# A minibinder for a PemK/MazF family toxin

The target is a PemK/MazF family toxin from a type II toxin-antitoxin system of Acidimicrobiia. Its site spans several strands, neighbouring loops and a helix near the C-terminus.

Target sequence: MPSRRDRGENQTWLSGQTAGRSRPRVGGRVHGADDHRGTLVTLTPSQGEIWWAEAEDKRRPVLVVTRSDAVPVLTWITVAPVTRTIRQIPTEVPLGTDHGLPDECVASFDNLQPIRRSFLTQRVGELRIEELDEVCRALRALADC

Starting binder, 63 residues: MESRMTREKAKRMILQAQEIISPKPLSEEIKKELDELIESFIKGGLFSYKELIKDAIKIMNKQ

Backbone model:
């Protein structure tokens, strides 16, 4: 069935002419001085950080996968949820108390998903710099490469 | 659970994965295959972002 669609090229990759939308550069990453309660004022998320993600009635930690320079300009970023179910498989990144979490756990790349950047409410911790390669490794493991 | 897969979210996740896995520009043929992959996931209604990214990486590795 997918025969006629197509103008999809207005929505295709990198075609130069996205149909008229420029990205909303709404700018503001740093806007006013009136922070609400002092939460959310401090940092934008970076790759390798673990944050609480709050959506609807749920709150869970997630590892930020998106490249740090892209995070501030994207509405949706890619995260790997943190879980205490450890299967010891290559698509998991081990995490624990050194990363600000209460117990041993993993970021599960088998559960990668997009999340609105604004749902990240509080930083929990981060991978060490020498551990950042684990993000690439776990992502490749999803495809057996 | 999570919000439904849309074409925009799928493309953004694939691009974010591509930036991490390989800096090579995507050829036009690979872009077409990725568009077809996204369409099949959206049309099928049965999808997960993990399976999308797994298949997308395999497509990108063809070049």
């Amino acid at each position: 069935m997918p025969s006629r669609r197509d103008r999809g090229e207005n929505q295709t990759w990198l075609s130069g002419q996205t149909a008229g939308r420029s990205r909303p550069r709404v700018g503001g990453r740093v806007h006013g001085a009136d922070d609400h309660r002092g939460t959310l004022v401090t940092l934008t998320p970076s790759q390798g950080e673990i944050w609480w993600a709050e959506a609807e009635d749920k709150r869970r930690p997630v590892l930020v996968v998106t490249r740090s320079d892209a995070v501030p300009v994207l509405t949706w970023i890619t995260v790997a949820p943190v879980t205490r179910t450890i299967r010891q498989i290559p698509t998991e990144v081990p995490l624990g108390t050194d990363h600000g979490l209460p117990d041993e756990c993993v970021a599960s790349f088998d559960n990668l998903q997009p999340i609105r950047r604004s749902f990240l409410t509080q930083r929990v911790g981060e991978l060490r710099i020498e551990e950042l390669d684990e993000v690439c490794r776990a992502l490749r493991a999803l495809a057996d490469c | 659970m999570e919000s439904r897969m849309t074409r925009e979210k799928a493309k953004r996740m694939i691009l974010q994965a591509q930036e991490i896995i390989s800096p090579k520009p995507l050829s036009e043929e690979i872009k077409k295959e990725l568009d077809e992959l996204i369409e099949s996931f959206i049309k099928g209604g049965l999808f997960s972002y993990k399976e999308l990214i797994k298949d997308a990486i395999k497509i990108m590795n063809k070049q």

The binder's first helix crosses target Trp76, Thr78 and Pro114, its first two helices flank target Trp13, and its third lies against target Leu139, Leu142 and Ala143. All structures and binding outcomes here are computed, not measured. Below, residues belong to the binder unless marked as the target's.

Trial 1. Serine goes in place of Glu2, which grazes target Gln113, and isoleucine in place of Lys9, which rests on target Trp76 and Pro114. The variant is predicted to outperform the starting design, and both mutations are kept. Ser2 makes no lasting contact, while Ile9 keeps lysine's partners. A nonpolar side chain may suit those rings better, though neither mutation is tested alone.

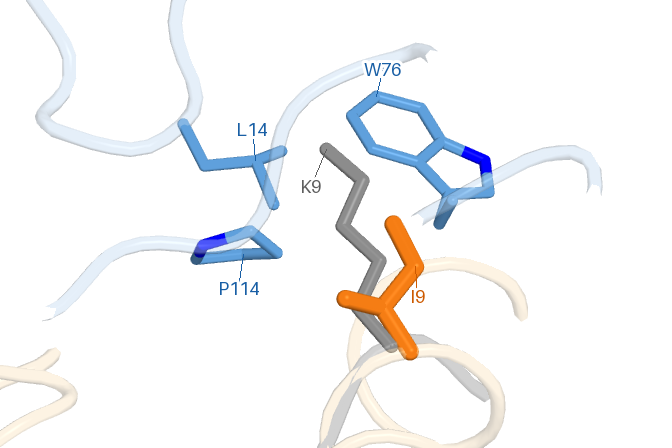
Isoleucine in place of Lys9 near target Leu14, Trp76 and Pro114, with the old side chain gray, the new orange and target residues blue. Dashes in these pictures mark polar contacts in a single prediction; only those that persist from model to model count as bonds in the text.

Trial 2. Valine goes in place of both Ser3, a loop residue without a steady partner, and Tyr49, which meets target Pro114 from the third helix. This binder is expected to stick far less well than the best design so far. Val3 reaches target Trp76 and Pro114, Val49 moves to target Leu112, and Lys54 and Lys58 leave the target's helix. Losing the aromatic ring may unseat the third helix.

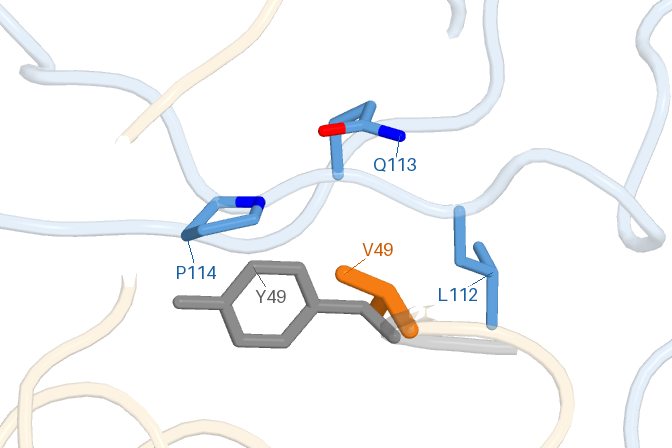
Valine in place of Tyr49, with target Leu112, Gln113 and Pro114.

Trial 3. Proline goes in place of Ile57, which lies against target Leu139 and Ala143. Predicted affinity falls sharply, and no reliable bound arrangement emerges. Proline lacks the backbone hydrogen-bond donor a helix needs, so it probably distorts the third helix while removing a nonpolar contact.

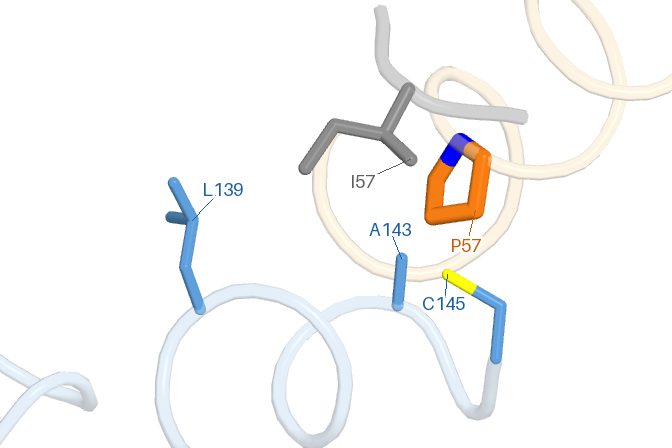
Proline in place of Ile57, overlaid on the earlier pose with target Leu139, Ala143 and Cys145.

Trial 4. Leucine goes in place of Met13, which spans target Thr78, Leu112, Gln113 and Pro114 from the first helix. Interaction is predicted to be strongly disfavoured. Leu13 retains only target Thr78 and Pro114, and Ile53 loses target Leu142. Since both side chains are nonpolar, methionine's longer, unbranched shape is probably what matters.

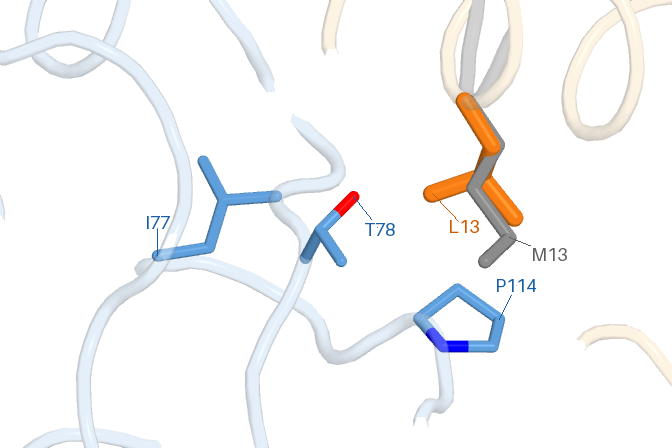
Leucine in place of Met13, with target Ile77, Thr78 and Pro114.

Trial 5. Isoleucine goes in place of Ser2, which has no steady partner, and proline in place of Tyr49, which touches target Pro114. The variant is predicted to perform worse than the best design so far. Ile2 stays free and Pro49 keeps tyrosine's partner, but Met13 loses target Thr78 and Gln113. The missing aromatic ring may again alter how the binder sits.

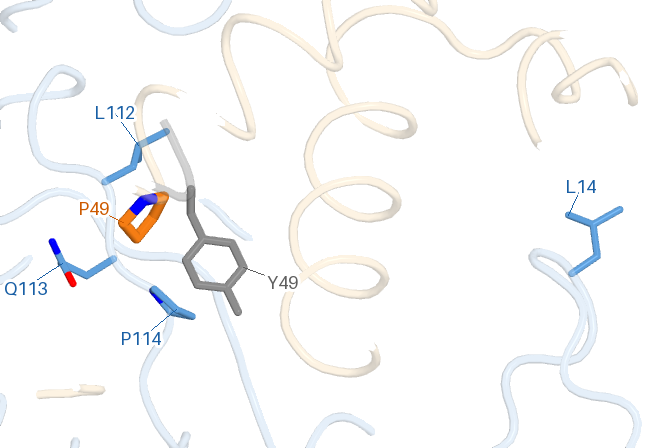
Proline in place of Tyr49, with target Leu14, Leu112, Gln113 and Pro114.

Trial 6. Serine goes in place of Met13, which covers target Thr78 and Leu112 through Pro114, and valine in place of Ile21, which touches target Leu139 and Arg140. This binder is expected to hold far more weakly, and cannot be placed with confidence. The small, polar serine is the likelier cause, given the sensitivity of position 13 in trial 4.

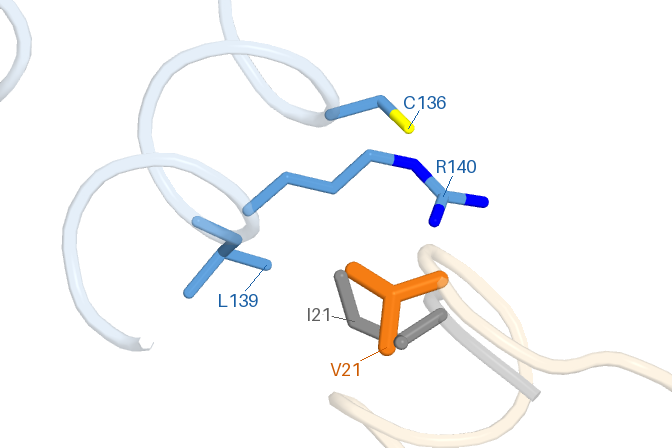
Valine in place of Ile21, with target Cys136, Leu139 and Arg140.

Trial 7. Tryptophan goes in place of Tyr49, which leans on target Pro114. Predicted affinity rises, and the mutation is carried forward. The binder shifts, and Trp49 touches both target Gln113 and Pro114. Its broader ring system probably covers this stretch of strand more fully.

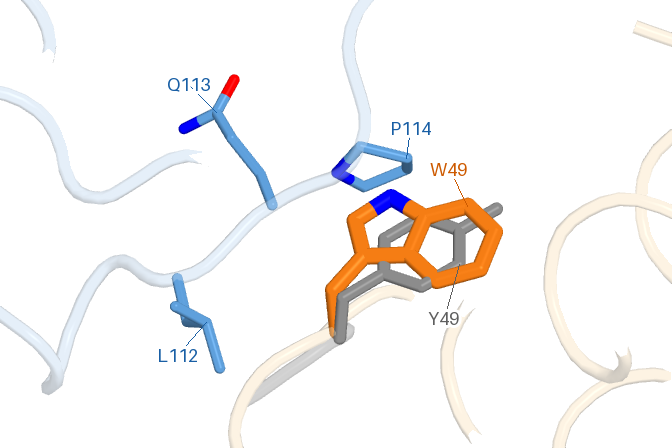
Tryptophan in place of Tyr49, with target Leu112, Gln113 and Pro114.

Trial 8. Isoleucine goes in place of Gln16, which hydrogen-bonds to target Thr66, Thr78 and the backbone of target Trp76 and Thr78. Phenylalanine goes in place of Ile57, beside target Leu139 and Ala143. Modelled interaction is strongly disfavoured, with no dependable pose. Isoleucine cannot supply those bonds and phenylalanine may crowd the target's helix, so either could be responsible.

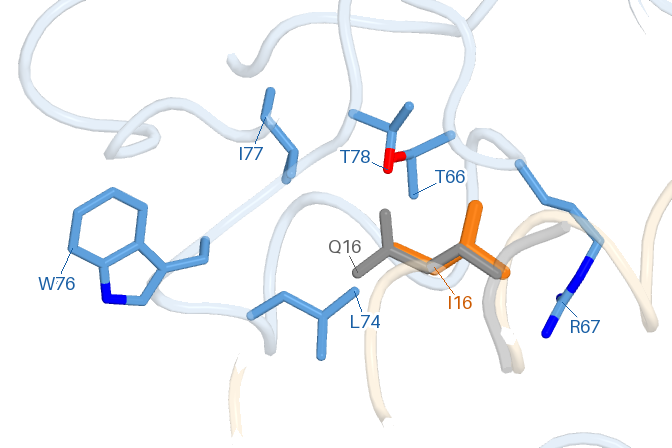
Isoleucine in place of Gln16, overlaid on the earlier pose with target Thr66, Arg67, Leu74, Trp76, Ile77 and Thr78.

Trial 9. Proline goes in place of Ser2, which makes no lasting target contact. The variant is predicted to perform on par with the best design so far, and serine stays. Pro2 also finds no partner, suggesting that this loop position contributes little.

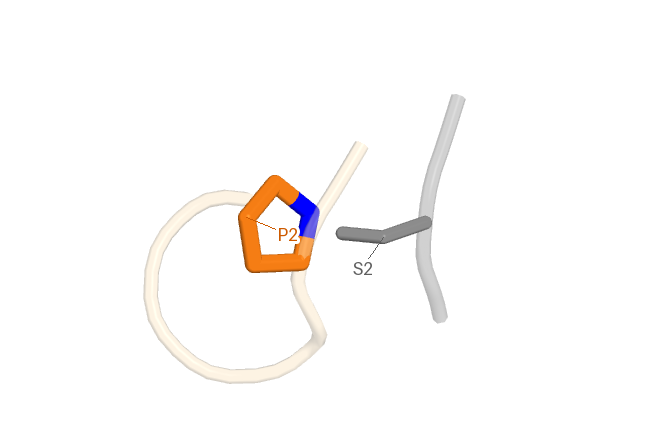
Proline in place of Ser2, with no target residue close enough to draw.

Trial 10. Leucine goes in place of Glu8, which has no steady partner, and phenylalanine in place of Leu34, which meets target Trp13 from the second helix. This binder is expected to stick about as well as the best design so far, and is set aside. Neither new residue steadily touches the target, so the Leu34 contact may be dispensable.

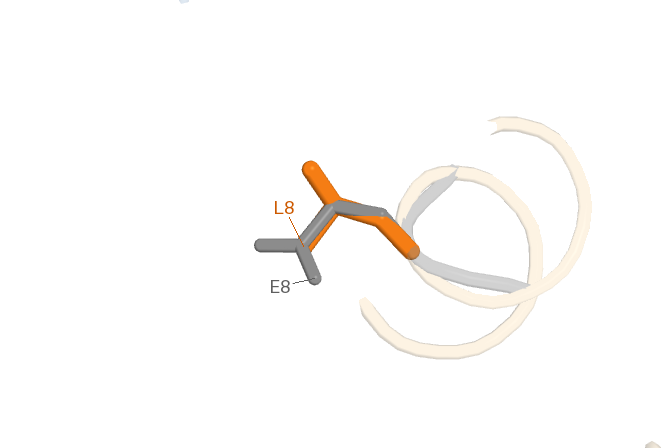
Leucine in place of Glu8, with no target residue close enough to draw.

Trial 11. Histidine goes in place of Pro25, a loop residue without lasting contacts, and leucine in place of Trp49, which covers target Gln113 and Pro114. The predicted loss of affinity is large, and the binder's placement becomes uncertain. This fits a need for an aromatic ring at position 49, although the loop may also suffer without its proline.

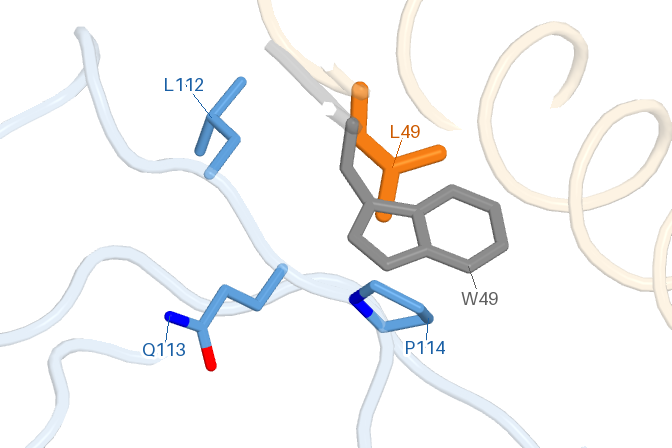
Leucine in place of Trp49, with target Leu112, Gln113 and Pro114.

Trial 12. Aspartate goes in place of Glu19, salt-bridged to target Arg67, and valine in place of Ile21, against target Leu139 and Arg140. Interaction is predicted to be essentially unaffected, and neither is kept. Both shorter residues retain these partners. A backbone hydrogen bond to target Arg140 disappears, perhaps offset by one from Lys11 to the backbone of target Trp13.

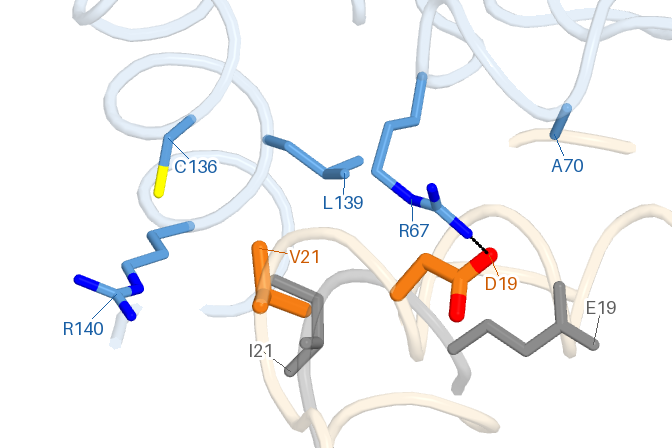
Aspartate in place of Glu19 and valine in place of Ile21, with target Arg67, Ala70, Cys136, Leu139 and Arg140.

Trial 13. Histidine goes in place of Lys31, which brushes target Trp13, and methionine in place of Ile53, now resting on target Leu112. Predicted performance is level with the best design so far, which stands. His31 has no steady contact and Met53 reaches target Leu142, apparently trading one nonpolar contact for a comparable one.

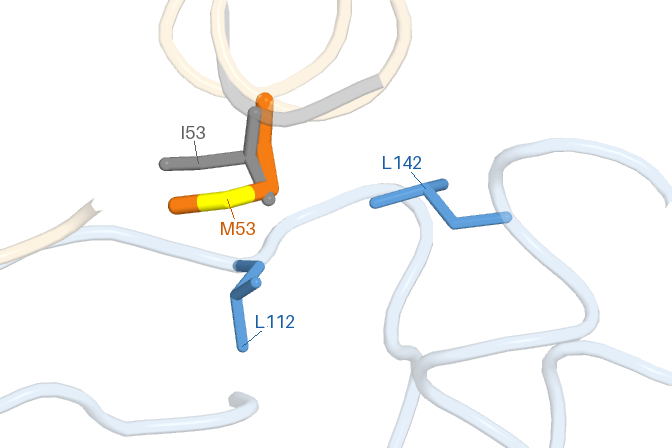
Methionine in place of Ile53, with target Leu112 and Leu142.

Trial 14. Methionine goes in place of Gln16, hydrogen-bonded to target Thr66, Trp76 and Thr78, and isoleucine in place of Lys50, salt-bridged to target Asp110. This binder is expected to stick less well than the best design so far. Met16 touches target Val65, Thr66 and Thr78, and Ile50 touches target Asp110 through Leu112. Such packing seemingly cannot replace the lost hydrogen bonds and charge pair.

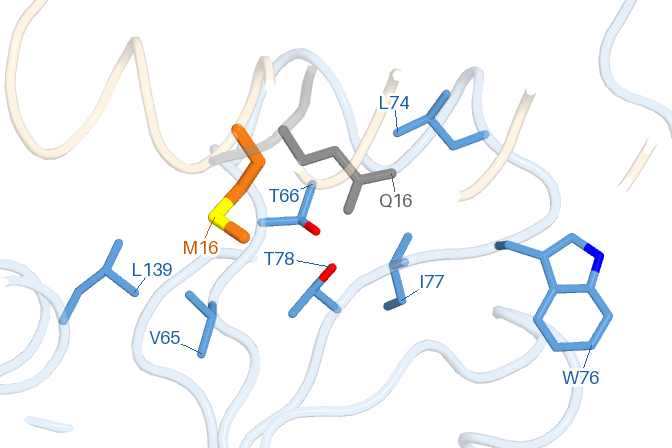
Methionine in place of Gln16, with target Val65, Thr66, Leu74, Trp76, Ile77, Thr78 and Leu139.

Trial 15. Glutamine goes in place of Pro25, which has no steady partner, and methionine in place of Lys58, which rests on target Ala143. Predicted affinity is about the same, and neither is adopted. Gln25 stays free and Met58 only skims the alanine, suggesting that both positions are peripheral.

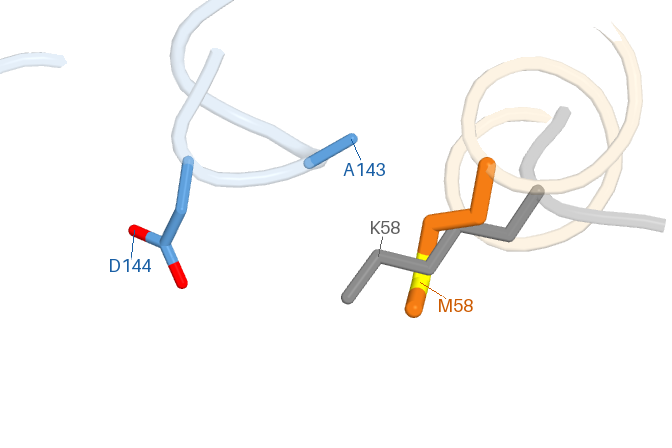
Methionine in place of Lys58, with target Ala143 and Asp144.

Trial 16. Proline goes in place of Ser3, which lacks a lasting contact, and aspartate in place of Arg12, which touches target Asn10. Interaction is predicted to be favoured, and both mutations are kept. Pro3 settles on target Trp76 and Pro114, Met1 reaches target Ala53, Ala55 and Ile115, and Asp12 has no steady partner. Proline may stiffen the loop against the target's rings, though its effect is not isolated.

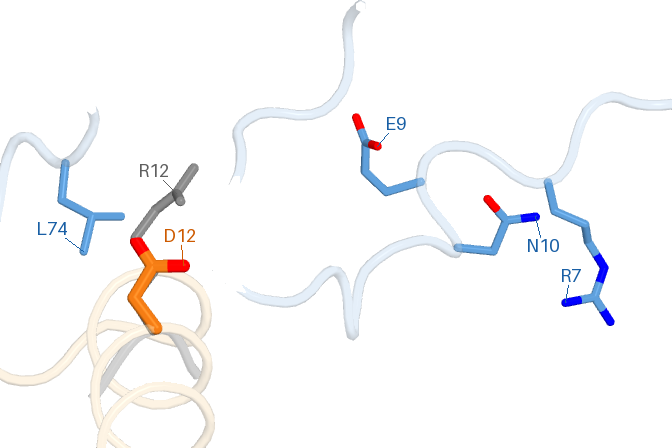
Aspartate in place of Arg12, with target Arg7, Glu9, Asn10 and Leu74.

Trial 17. Serine goes in place of the unengaged Asp12, and arginine in place of Lys58, against target Ala143. The variant is predicted to perform like the best design so far, which is retained. Ser12 grazes target Leu74 and Trp76, while Arg58 bonds to the backbone of target Ala143 and salt-bridges to target Asp144. Met1 loses its contacts, possibly cancelling any benefit.

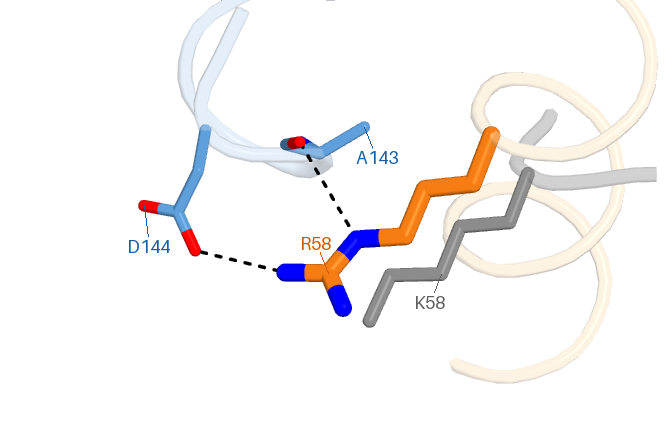
Arginine in place of Lys58, with target Ala143 and Asp144.

Trial 18. Serine again goes in place of the unengaged Asp12, with glutamate in place of Lys31, which lies on target Trp13. This binder is expected to stick about equally well, and is not adopted. Glu31 keeps that contact and adds a backbone hydrogen bond, Ser12 again brushes the target, and Met1 disengages. Neither position appears to demand a particular charge.

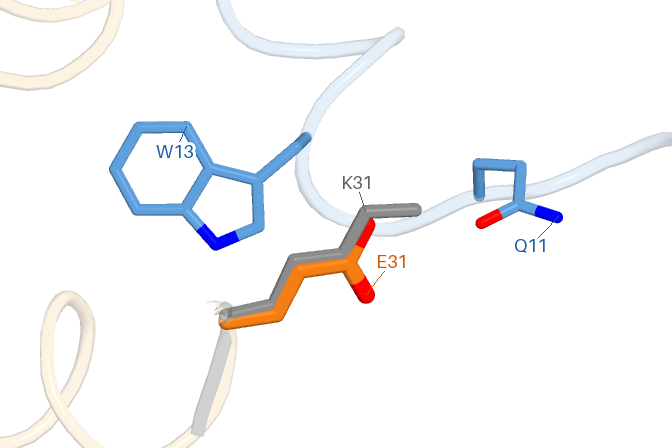
Glutamate in place of Lys31, with target Gln11 and Trp13.

The best design overall comes from trial 16 and carries Ser2, Pro3, Ile9, Asp12 and Trp49. It is predicted to bind far better than the starting design, with a confidently modelled interface.

Final sequence: MSPRMTREIAKDMILQAQEIISPKPLSEEIKKELDELIESFIKGGLFSWKELIKDAIKIMNKQ

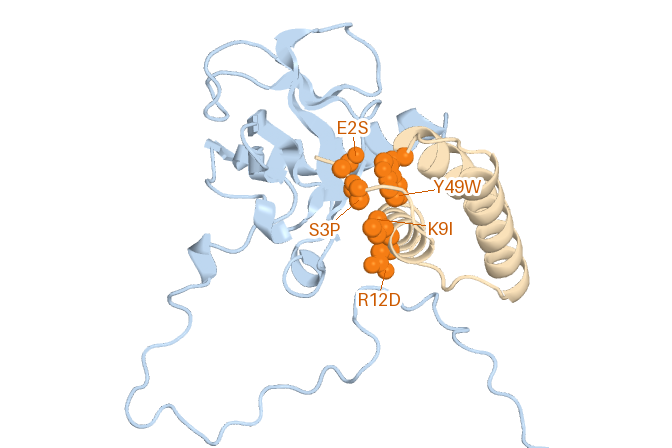
The final complex, with the target pale blue, the binder pale orange and side chains that differ from the start as orange spheres.

The predictions favour close nonpolar cover around target Trp76 and Pro114. The firmest evidence, from single mutations, supports flexible methionine at position 13 and broad, aromatic tryptophan at 49. Pro3 and Ile9 meet the same patch, though each arrives with a second mutation. Polar partners appear preferable nearby: Gln16 for target Thr66 and Thr78, and Lys50 for target Asp110. Either acid at position 19 pairs with target Arg67.

Aliphatic residues at 20, 21 and 57 cover the target's helix around Leu139, while Ile14, Leu15, Asp35 and Ile38 surround target Trp13, although these four are untested. The predictions argue against proline at 57, a shorter side chain at 13 and, less directly, a nonaromatic residue at 49 or a nonpolar one at 16. Extra polar bonds from positions 31 and 58 bring no predicted gain in the combinations tried.